# Designing a three-helix minibinder against a PNPOx-like domain: what each edit does

The target is a pyridoxamine 5'-phosphate oxidase N-terminal domain-containing protein from Actinomycetes, and the sequence below may be just one domain of it. Pyridoxamine 5'-phosphate oxidase itself is known for making the active form of vitamin B6. The binder is a 77-residue minibinder made of three helices.

All structures here are computed, and each edit's effect is inferred from how favorably a structure prediction model rates the interface; nothing is measured.

Target sequence: MARLTDEVRRLFDDKNFAVLSTVEPDGAPHSTVVWVKRDEDDLLFALPRSRRKTANLYRDPRVSVAIFDPAGPYESVQVQGVAALQDDPDGTLIDELSHEYTGGPYPGFAGPNPEWVIARVTVEKVFSPWPA

Starting design: SNEELIRIMRELIRSLRRSALPRPVIRMFIRTLRFLIPGVKRGDPDLIDEAVMFIGTVRIALRKNRRRQAARRAARS

Computed backbone of the complex, before any changes:
């Protein structure tokens, strides 16, 4: 288990650009832009159960998360860890994240409300431009 | 609707062009939005969800950039 420094915590708390990478069945990485919430030293993601990244995590819990500030693009942090998945039938996390990122509830452009899952990532390694 | 989401994405491209973000970042964000539009048009739910999350994240970056610009002007008063 790794502790997050104040600089790393700030990058996640400021709603910077986050990319979640998961492992495909053939071992290839699959990467998407995601919304993120920090809970102490853990990272939380709201994922629809039926999507590829969620299926990947049920099979192989290893994740990589990259985050950077687009206004200062050469400072980035990568973390590696493992995800534990938990059902969120009320969609509490996605609602919180949507309000933070868009100012309102999650838009239903993709059709009916999906079954939401929370991926809780326990951070194991941190790669940052700042000293530990 | 998919058409409404595409309209939002195109408006965001225009906002990015006018922003003070670094030019390589603007170019990367616009290329990503343009990449996602055909998938949104097809109704691909994975690409629609990716577009929603990308839009939210870009809007945050634009808002933070505007706040930084305003803070620089205020510091000169």
């Amino acid at each position: 288990m790794a502790r997050l420094t104040d600089e790393v915590r700030r990058l996640f708390d400021d709603k910077n650009f986050a990319v979640l990478s998961t492992v495909e069945p053939d071992g290839a990485p699959h990467s998407t832009v995601v919304w993120v919430k920090r809970d102490e030293d853990d990272l939380l993601f709201a994922l629809p159960r039926s999507r590829r990244k969620t299926a990947n995590l049920y099979r192989d819990p290893r994740v990589s998360v990259a985050i950077f500030d687009p206004a200062g693009p050469y400072e980035s942090v990568q973390v590696q860890g493992v995800a534990a998945l938990q059902d969120d039938p009320d969609g509490t996390l996605i609602d919180e994240l949507s309000h933070e990122y868009t100012g309102g509830p999650y838009p239903g452009f993709a059709g009916p409300n999906p079954e939401w899952v929370i991926a809780r990532v326990t951070v194991e390694k941190v790669f940052s431009p700042w000293p530990a | 609707s998919n058409e409404e989401l595409i309209r939002i994405m195109r408006e965001l491209i225009r906002s990015l062009r006018r922003s003070a973000l670094p030019r390589p970042v603007i170019r990367m964000f616009i290329r990503t939005l343009r990449f996602l539009i055909p998938g949104v048009k097809r109704g691909d739910p994975d690409l629609i969800d990716e577009a929603v999350m990308f839009i939210g994240t870009v809007r945050i970056a634009l808002r933070k950039n505007r706040r930084r610009q305003a803070a620089r002007r205020a510091a000169r008063s």

The site on the target is largely greasy and aromatic. Phe17, Val33 and Phe68 form one patch, with Pro70 and Ala71 beside it. Trp35, Tyr101 and Tyr106 form another, and Pro107, Phe109 and Ala110 lie at one edge. Charge comes mainly from the target's Arg51, with Asp14 and Lys15 elsewhere on the rim. Binder helix 3 covers most of this, helix 2 leans on Phe17 and Pro70, and helix 1 reaches Phe109.

Each mutant below is built on the working design and compared with it. A mutant replaces the working design only if it is predicted to bind better.

## Helix 3 across Trp35 and Pro70

The first mutant combines V52I, M53Q and G56A, all mid-helix 3, and is predicted to bind better than the starting design. Val52 touches the target's Trp35, Tyr106 and Pro107; Ile52 keeps these and adds Phe109. Met53 rests on Val34 and Trp35, while Gln53 stays on Trp35 and adds a side-chain hydrogen bond to that residue's backbone. Gly56 hardly reaches the target, whereas Ala56 sits against Trp35 and Tyr101. The added contact probably helps, though the three edits can't be separated. This becomes the working design.

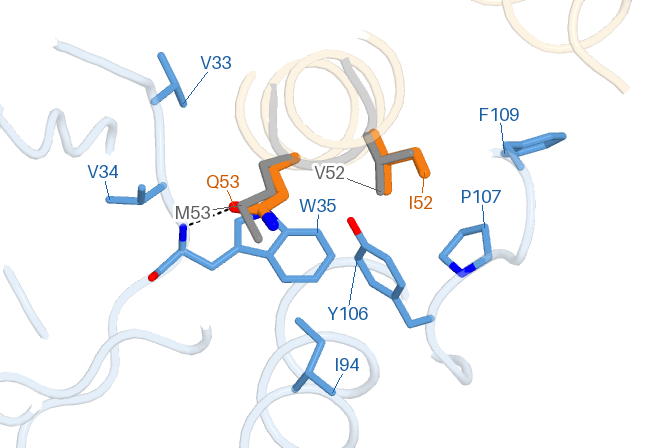
Close-up of M53Q and V52I, with the old side chains in gray, the new ones in orange, and target residues including Val34, Trp35, Tyr106 and Phe109 in blue. Only one of the repeated predictions is pictured each time, with dashes for its possible hydrogen bonds; the text follows the consensus of the predictions, so the two can differ.

Next comes A61E, further along helix 3, and it is predicted to diminish binding strongly. Ala61 lies against the target's Pro70. Glu61 still touches that proline, but its negative charge now sits near the target's Asp69, and binder Arg68 loses its salt bridge to the same aspartate. Repulsion between like charges is the likely problem. The working design stays.

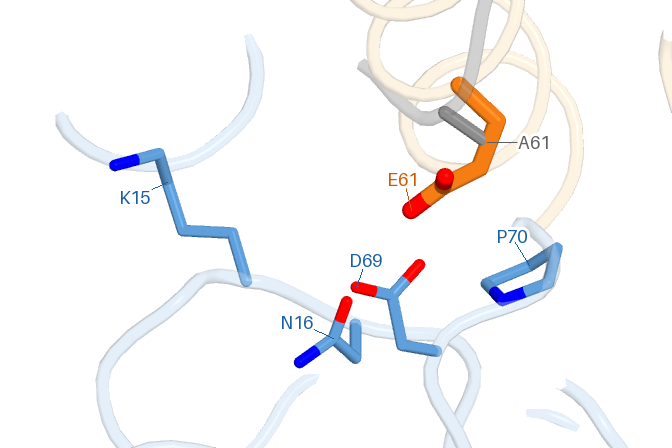
Close-up of A61E with the target's Lys15, Asn16, Asp69 and Pro70.

Q53H revisits a position that has just changed, and its predicted binding is weaker. His53 gains contact with the target's Val34 and Tyr106 and keeps its backbone hydrogen bond to Trp35. What it lacks is the side-chain hydrogen bond that Gln53 makes to the Trp35 backbone. Losing that bond may cost more than the extra contact returns. Gln53 remains.

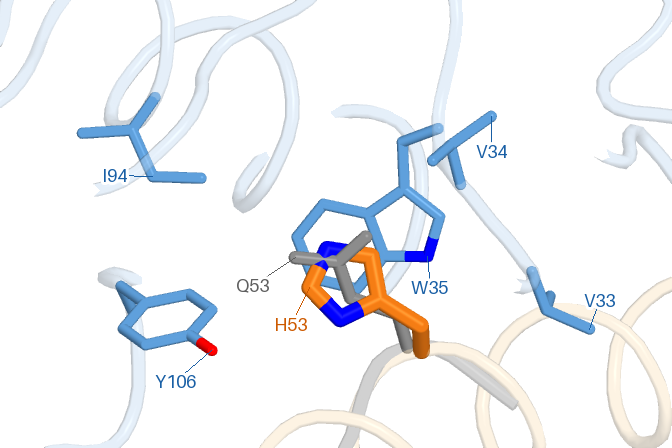
Close-up of Q53H with target residues including Val34, Trp35 and Tyr106.

## The Phe17 patch and the Arg51 edge

F29Y on helix 2 and E50Q on helix 3 are tried together, and the pair is computed to be highly unfavorable. In the working design, Phe29 is tucked against the target's Phe17 and Pro70, and Glu50 touches the target's Thr32. The model can't place this mutant reliably, so its new contacts can't be read. Tyrosine's added hydroxyl may suit such a greasy spot poorly, but E50Q could be equally responsible. Neither edit is kept.

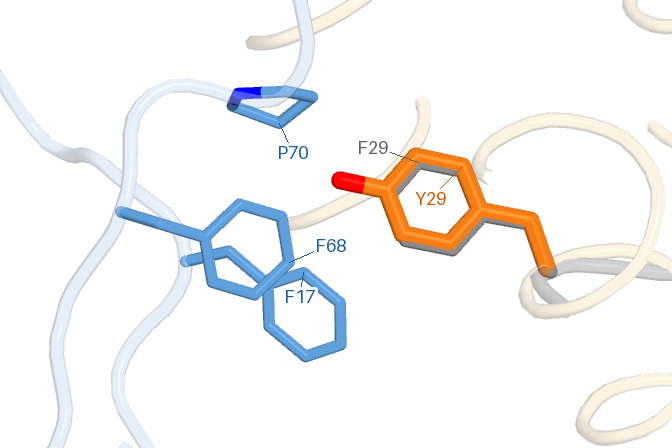
Close-up of F29Y, with the mutant laid onto the earlier design's pose, beside the target's Phe17, Phe68 and Pro70.

The following mutant carries P45I, D49F and A56L, all on helix 3, and is predicted to bind far worse. Before the change, Pro45 rests on the target's Arg51, Asp49 forms a salt bridge with Arg51 and a hydrogen bond to Tyr106, and Ala56 fits against Trp35 and Tyr101. Again there is no trustworthy placement to compare. D49F does remove the negative charge facing Arg51, a plausible part of the loss. The working design is unchanged.

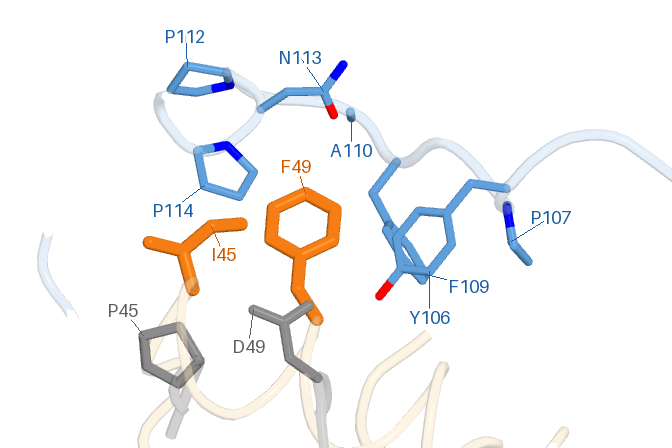
Close-up of D49F and P45I with target residues including Tyr106, Pro107, Phe109 and Ala110.

With D46N and I60S, at opposite ends of helix 3, predicted binding is much weaker. Asp46 holds the target's Arg51 through a salt bridge; Asn46 still hydrogen-bonds to it, but without the charge. Ile60 covers the target's Lys15 and Tyr101, and the small, polar Ser60 scarcely meets the target. Contacts from Met28 to Phe68 and from Glu50 to Thr32 also disappear. Lost charge pairing and lost greasy contact could both matter, and this mutant can't rank them. Both edits are dropped.

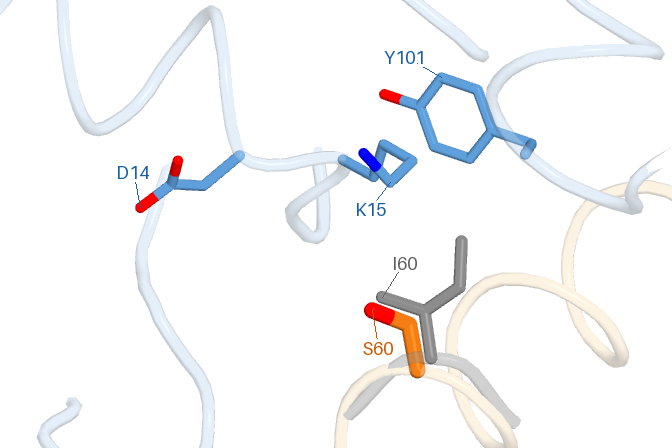
Close-up of I60S with the target's Asp14, Lys15 and Tyr101.

L5P on helix 1 and D46I on helix 3 make up the next mutant, which is predicted to bind worse. Pro5 still touches the target's Phe109, as Leu5 does. Ile46 stays on Arg51 but has no charge to offer it. Glu50 picks up a salt bridge with Arg51, Asp49 moves onto Tyr106, and Ile52 reaches Ala110. Those gains apparently don't make up for the loss of Asp46's charge, although L5P may contribute too. The working design holds.

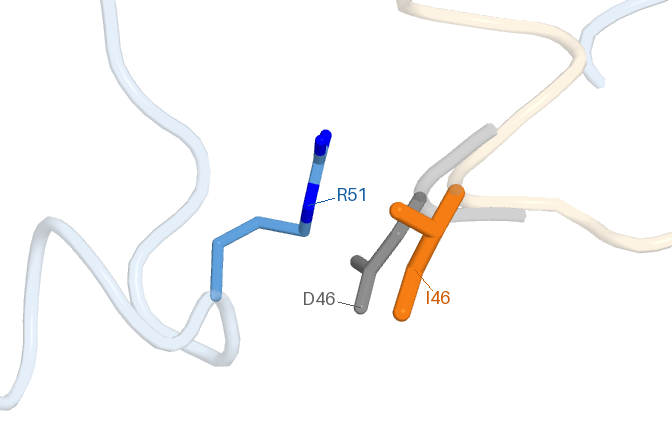
Close-up of D46I with the target's Arg51.

## Phe17 again, and both ends of helix 3

F54L, a single edit in the middle of helix 3, is predicted to boost binding. Leu54 meets the same two target residues as Phe54 did, Phe17 and Val33. The differences are next door: Met28 now reaches Phe17, and Glu50 gains contact with Val33 plus a side-chain hydrogen bond to its backbone. A smaller side chain may simply leave its neighbors more room. Leu54 is carried forward.

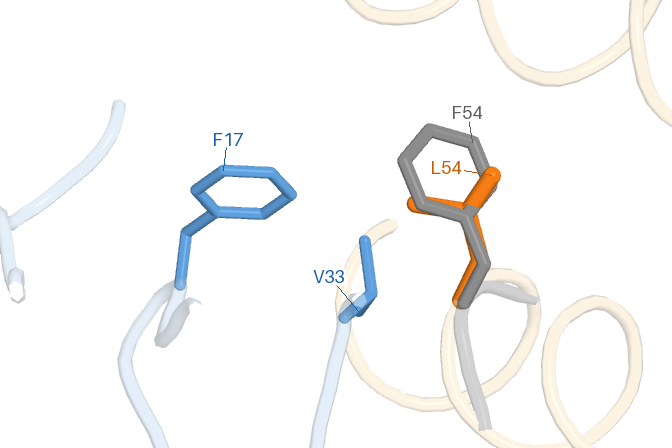
Close-up of F54L with the target's Phe17 and Val33.

Another triple mutant, M28I, D46H and D49S, is predicted to bind far worse. Met28 spans the target's Phe17 and Phe68, but Ile28 only grazes Phe17. His46 finds hydrogen bonds to the target's Ser50 and Arg51, and Ser49 keeps the one to Tyr106, yet both original salt bridges to Arg51 are gone. Glu50 forms a new one with Arg51 while giving up its hydrogen bond to Val33. Losing two acids beside Arg51 is a likely cause, with M28I a possible partner. None of the three is adopted.

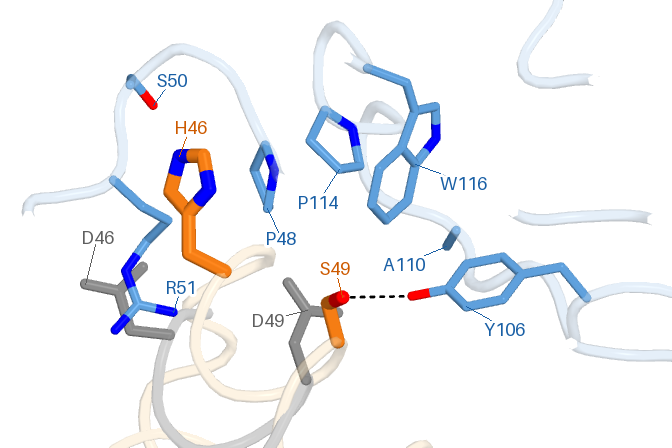
Close-up of D46H and D49S with target residues including Ser50, Arg51, Tyr106 and Trp116.

M28L on helix 2 is paired with K64R near the end of helix 3, and this mutant's predicted binding is stronger. Leu28 touches Phe17 and Phe68 just as Met28 did. Arg64 keeps the side-chain hydrogen bond to the backbone of the target's Asp14, loses the one to Asn16, and sits near the like-charged Lys15. Leu21 also leaves Ala71, and Arg68 loses its salt bridge to Asp69. The contacts, then, don't explain the improvement, and nothing shows which edit brings it. Both enter the working design.

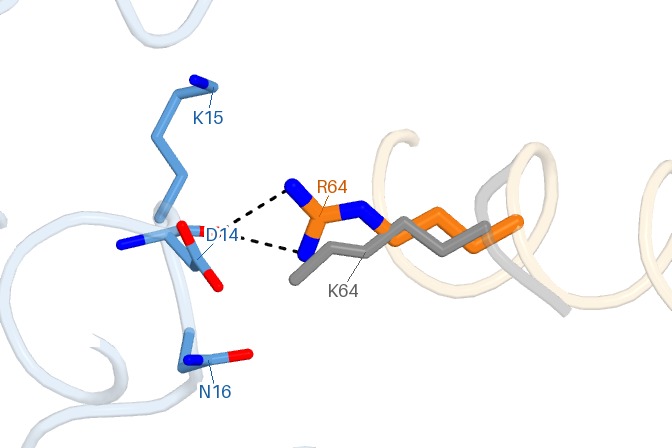
Close-up of K64R with the target's Asp14, Lys15 and Asn16.

E4D on helix 1, L21M in the loop after it, and D49Y on helix 3 are combined next, and the result is computed to be highly unfavorable. The shorter Asp4 no longer holds onto the target's Phe109, and Met21 makes only slight contact with Pro70. Tyr49 covers the target's Pro48, Arg51 and Trp116, but it has neither Asp49's salt bridge to Arg51 nor its hydrogen bond to Tyr106. Glu50 lets go of Val33, even as Arg64 and Arg68 gain salt bridges to Asp69. The missing charge opposite Arg51 is one likely reason among several. The working design stands.

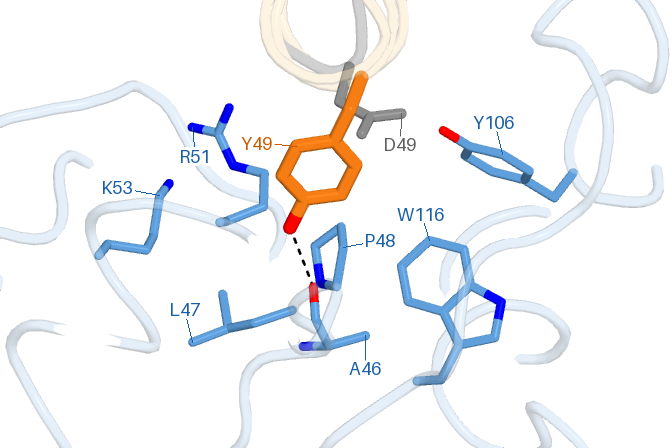
Close-up of D49Y with target residues including Ala46, Pro48, Arg51, Tyr106 and Trp116.

## Helix 1, the loop and the rim

L5F, L28G and I52L change one residue on each helix, and together they are predicted to diminish binding strongly. Leu5 sits on the target's Phe109, Leu28 on Phe17 and Phe68, and Ile52 on Trp35, Tyr106, Pro107 and Phe109. The model offers no dependable placement for the mutant. Glycine has no side chain to cover Phe17 and Phe68, which probably hurts, but the other two edits can't be cleared. All three are left out.

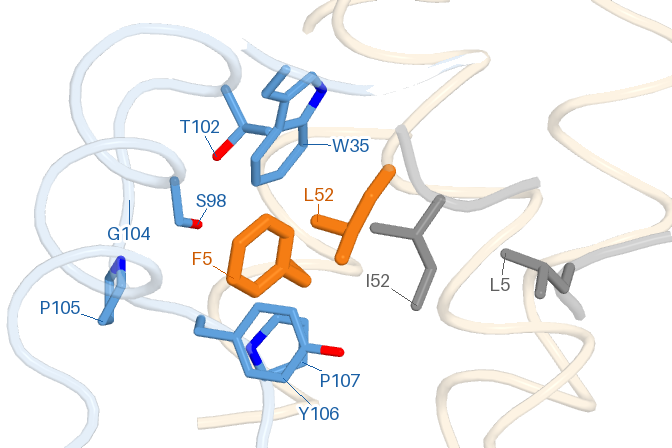
Close-up of I52L and L5F with target residues including Trp35, Tyr106 and Pro107.

P22D in the loop and I37G on helix 2 give a mutant that is predicted to bind worse. Pro22 rests on the target's Ala71 and Pro73, while Asp22 scarcely meets Pro73. Leu21 also loses Pro70, despite new hydrogen bonds from Arg64 to Asn16 and from Arg68 to the Ala71 backbone. A charged side chain is a poor match for that nonpolar surface. Residue 37 has no steady target contact either way, so its share is unclear. Pro22 and Ile37 stay.

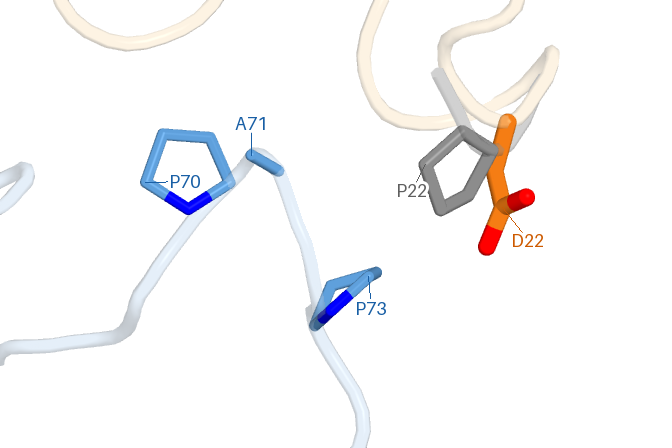
Close-up of P22D with the target's Pro70, Ala71 and Pro73.

T32I on helix 2 leaves predicted binding about the same. The binder's Thr32 has only a light touch on the target's Val33; Ile32 settles against both Val33 and Phe17. More greasy contact doesn't always register as a gain, and the contacts don't say why. Thr32 is retained.

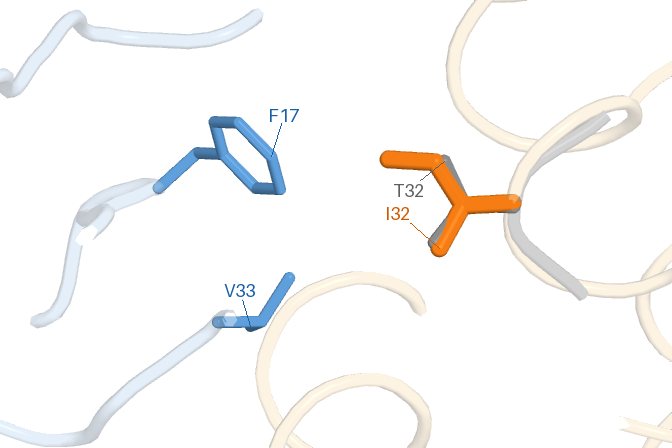
Close-up of T32I with the target's Phe17 and Val33.

V25I, P45G and Q53E are tested as a set, and the set is predicted to bind far worse. Val25 leans on the target's Pro70 and Pro73, Pro45 on Arg51, and Gln53 on Trp35, with side-chain hydrogen bonds to the Trp35 backbone and to Tyr106. No reliable placement emerges for the mutant, so the contacts can't show which edit does the harm. The working design is kept.

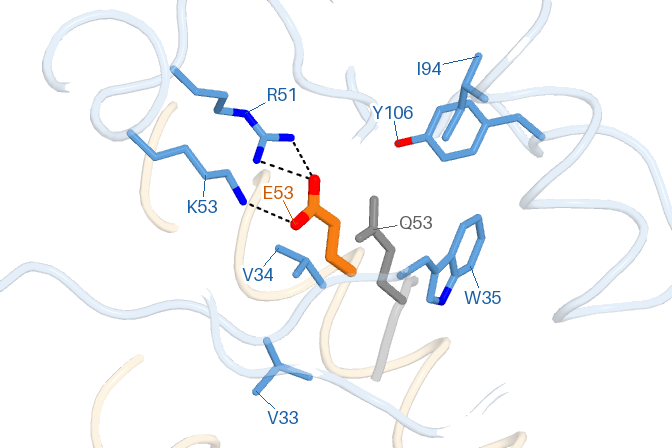
Close-up of Q53E with target residues including Val34, Trp35, Arg51 and Tyr106.

E4D returns, this time with E50F, and predicted binding is much weaker. Glu4 touches the target's Phe109; Glu50 touches Thr32 and Val33 and hydrogen-bonds to the Val33 backbone. Phenylalanine can't form that side-chain hydrogen bond, a plausible part of the loss, though the mutant's own placement is too uncertain to check. Both glutamates stay.

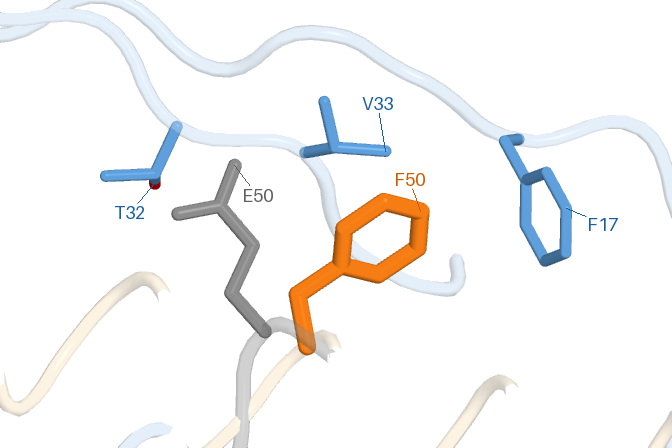
Close-up of E50F with the target's Phe17, Thr32 and Val33.

R14A on helix 1 makes essentially no difference to predicted binding. Neither Arg14 nor Ala14 has steady contact with the target, which fits the flat result. The working design keeps Arg14.

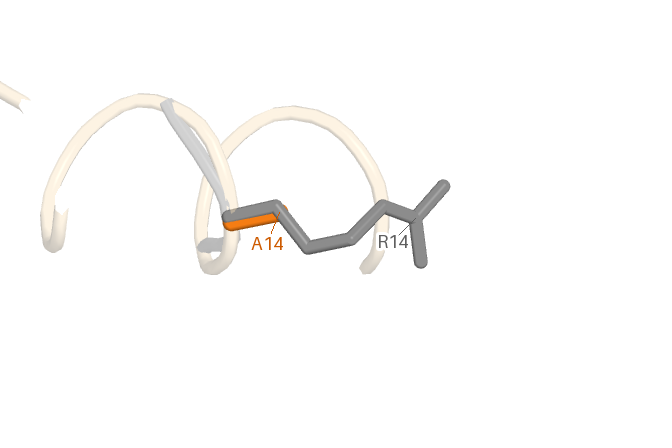
Close-up of R14A, where no target residue is close enough to be drawn.

L21W, I48Y and E50T come as a trio, and the trio is predicted to bind far worse. Trp21 covers the target's Pro70 and Ala71, and Tyr48 keeps Ile48's contacts with Phe109 and Ala110. Thr50, however, only brushes Val33 and loses the hydrogen bond to its backbone. Around them, Leu5 leaves Phe109, Pro22 leaves Ala71 and Leu28 leaves Phe17. Bulkier side chains at 21 and 48 may push these neighbors away, but no single edit can be blamed. The trio is set aside.

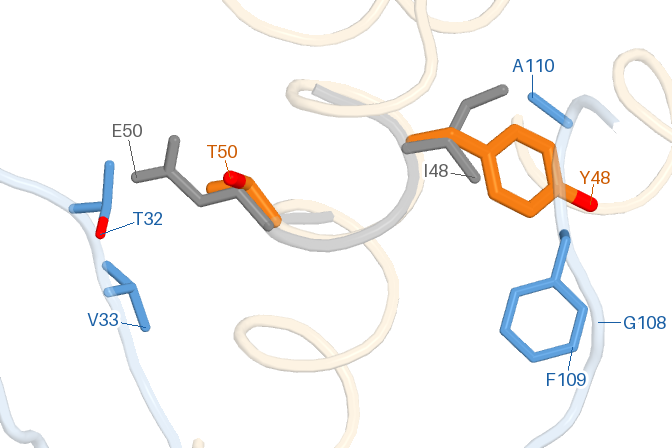
Close-up of I48Y and E50T with target residues including Thr32, Val33, Phe109 and Ala110.

P45E, alone at the start of helix 3, is computed to be highly unfavorable. Pro45 rests on the target's Arg51, and charge alone would suggest that a glutamate there should be welcome. The model finds no reliable placement for the mutant, and the contacts don't explain the result. Pro45 remains.

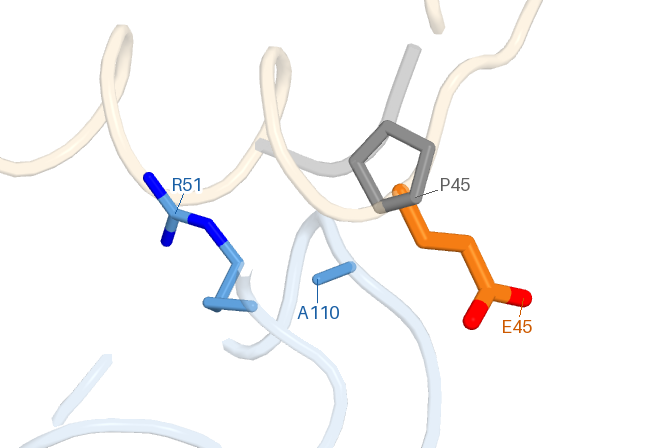
Close-up of P45E with the target's Arg51 and Ala110.

The best design overall is therefore the one carrying V52I, M53Q, G56A, F54L, M28L and K64R, and it is predicted to bind far better than the starting design.

Final design: SNEELIRIMRELIRSLRRSALPRPVIRLFIRTLRFLIPGVKRGDPDLIDEAIQLIATVRIALRRNRRRQAARRAARS

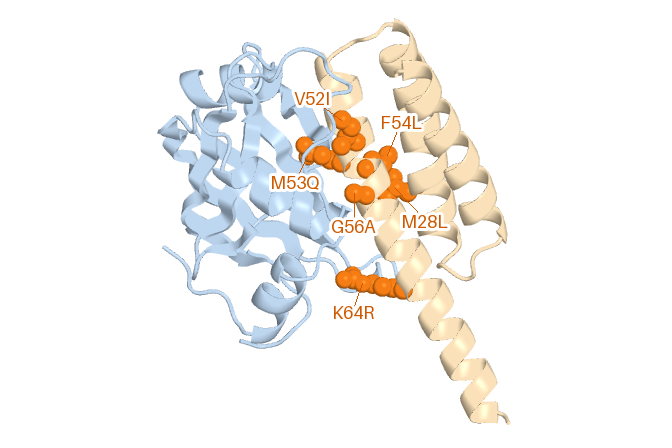
The whole final complex, with the target in pale blue, the binder in pale orange, and the side chains that differ from the start as orange spheres.

## What this target wants from a binder

The predictions favor a helix 3 that does most of the work. Opposite the target's Arg51, they favor acids at 46 and 49: every replacement tried at either position is predicted to bind worse, though always alongside other edits. Pro45 beside them also looks worth keeping. P45E fails on its own, and isoleucine and glycine fail in company.

Around Trp35 and Tyr106, the favored set is Ile52, Gln53 and Ala56. Only glutamine's advantage over histidine at 53 is isolated; the three arrived together. Glu50, with its hydrogen bond to the Val33 backbone, seems valuable, since glutamine, phenylalanine and threonine all appear in poorly rated mutants, none of them alone.

The Phe17 and Phe68 patch calls for nonpolar side chains of the right size. Leucine at 54 beats phenylalanine in a clean comparison. Leucine at 28 is favored too, but it shares its credit with K64R. Phe29 and Ile60 are best left greasy, on evidence that is again shared with other edits.

Near Pro70 and Asp69, position 61 should stay small and uncharged, as A61E shows by itself. Pro22 suits the nonpolar surface by Ala71 and Pro73 better than aspartate seems to. Toward Phe109, Glu4, Leu5 and Ile48 make the contacts, but no edit there was tested alone, so keeping them is the cautious choice. Positions 14 and 32 look tolerant of the one change tried at each.

Above all, avoid removing the acids that face Arg51, adding negative charge near Asp69, or trading a well-placed hydrogen bond for bulk.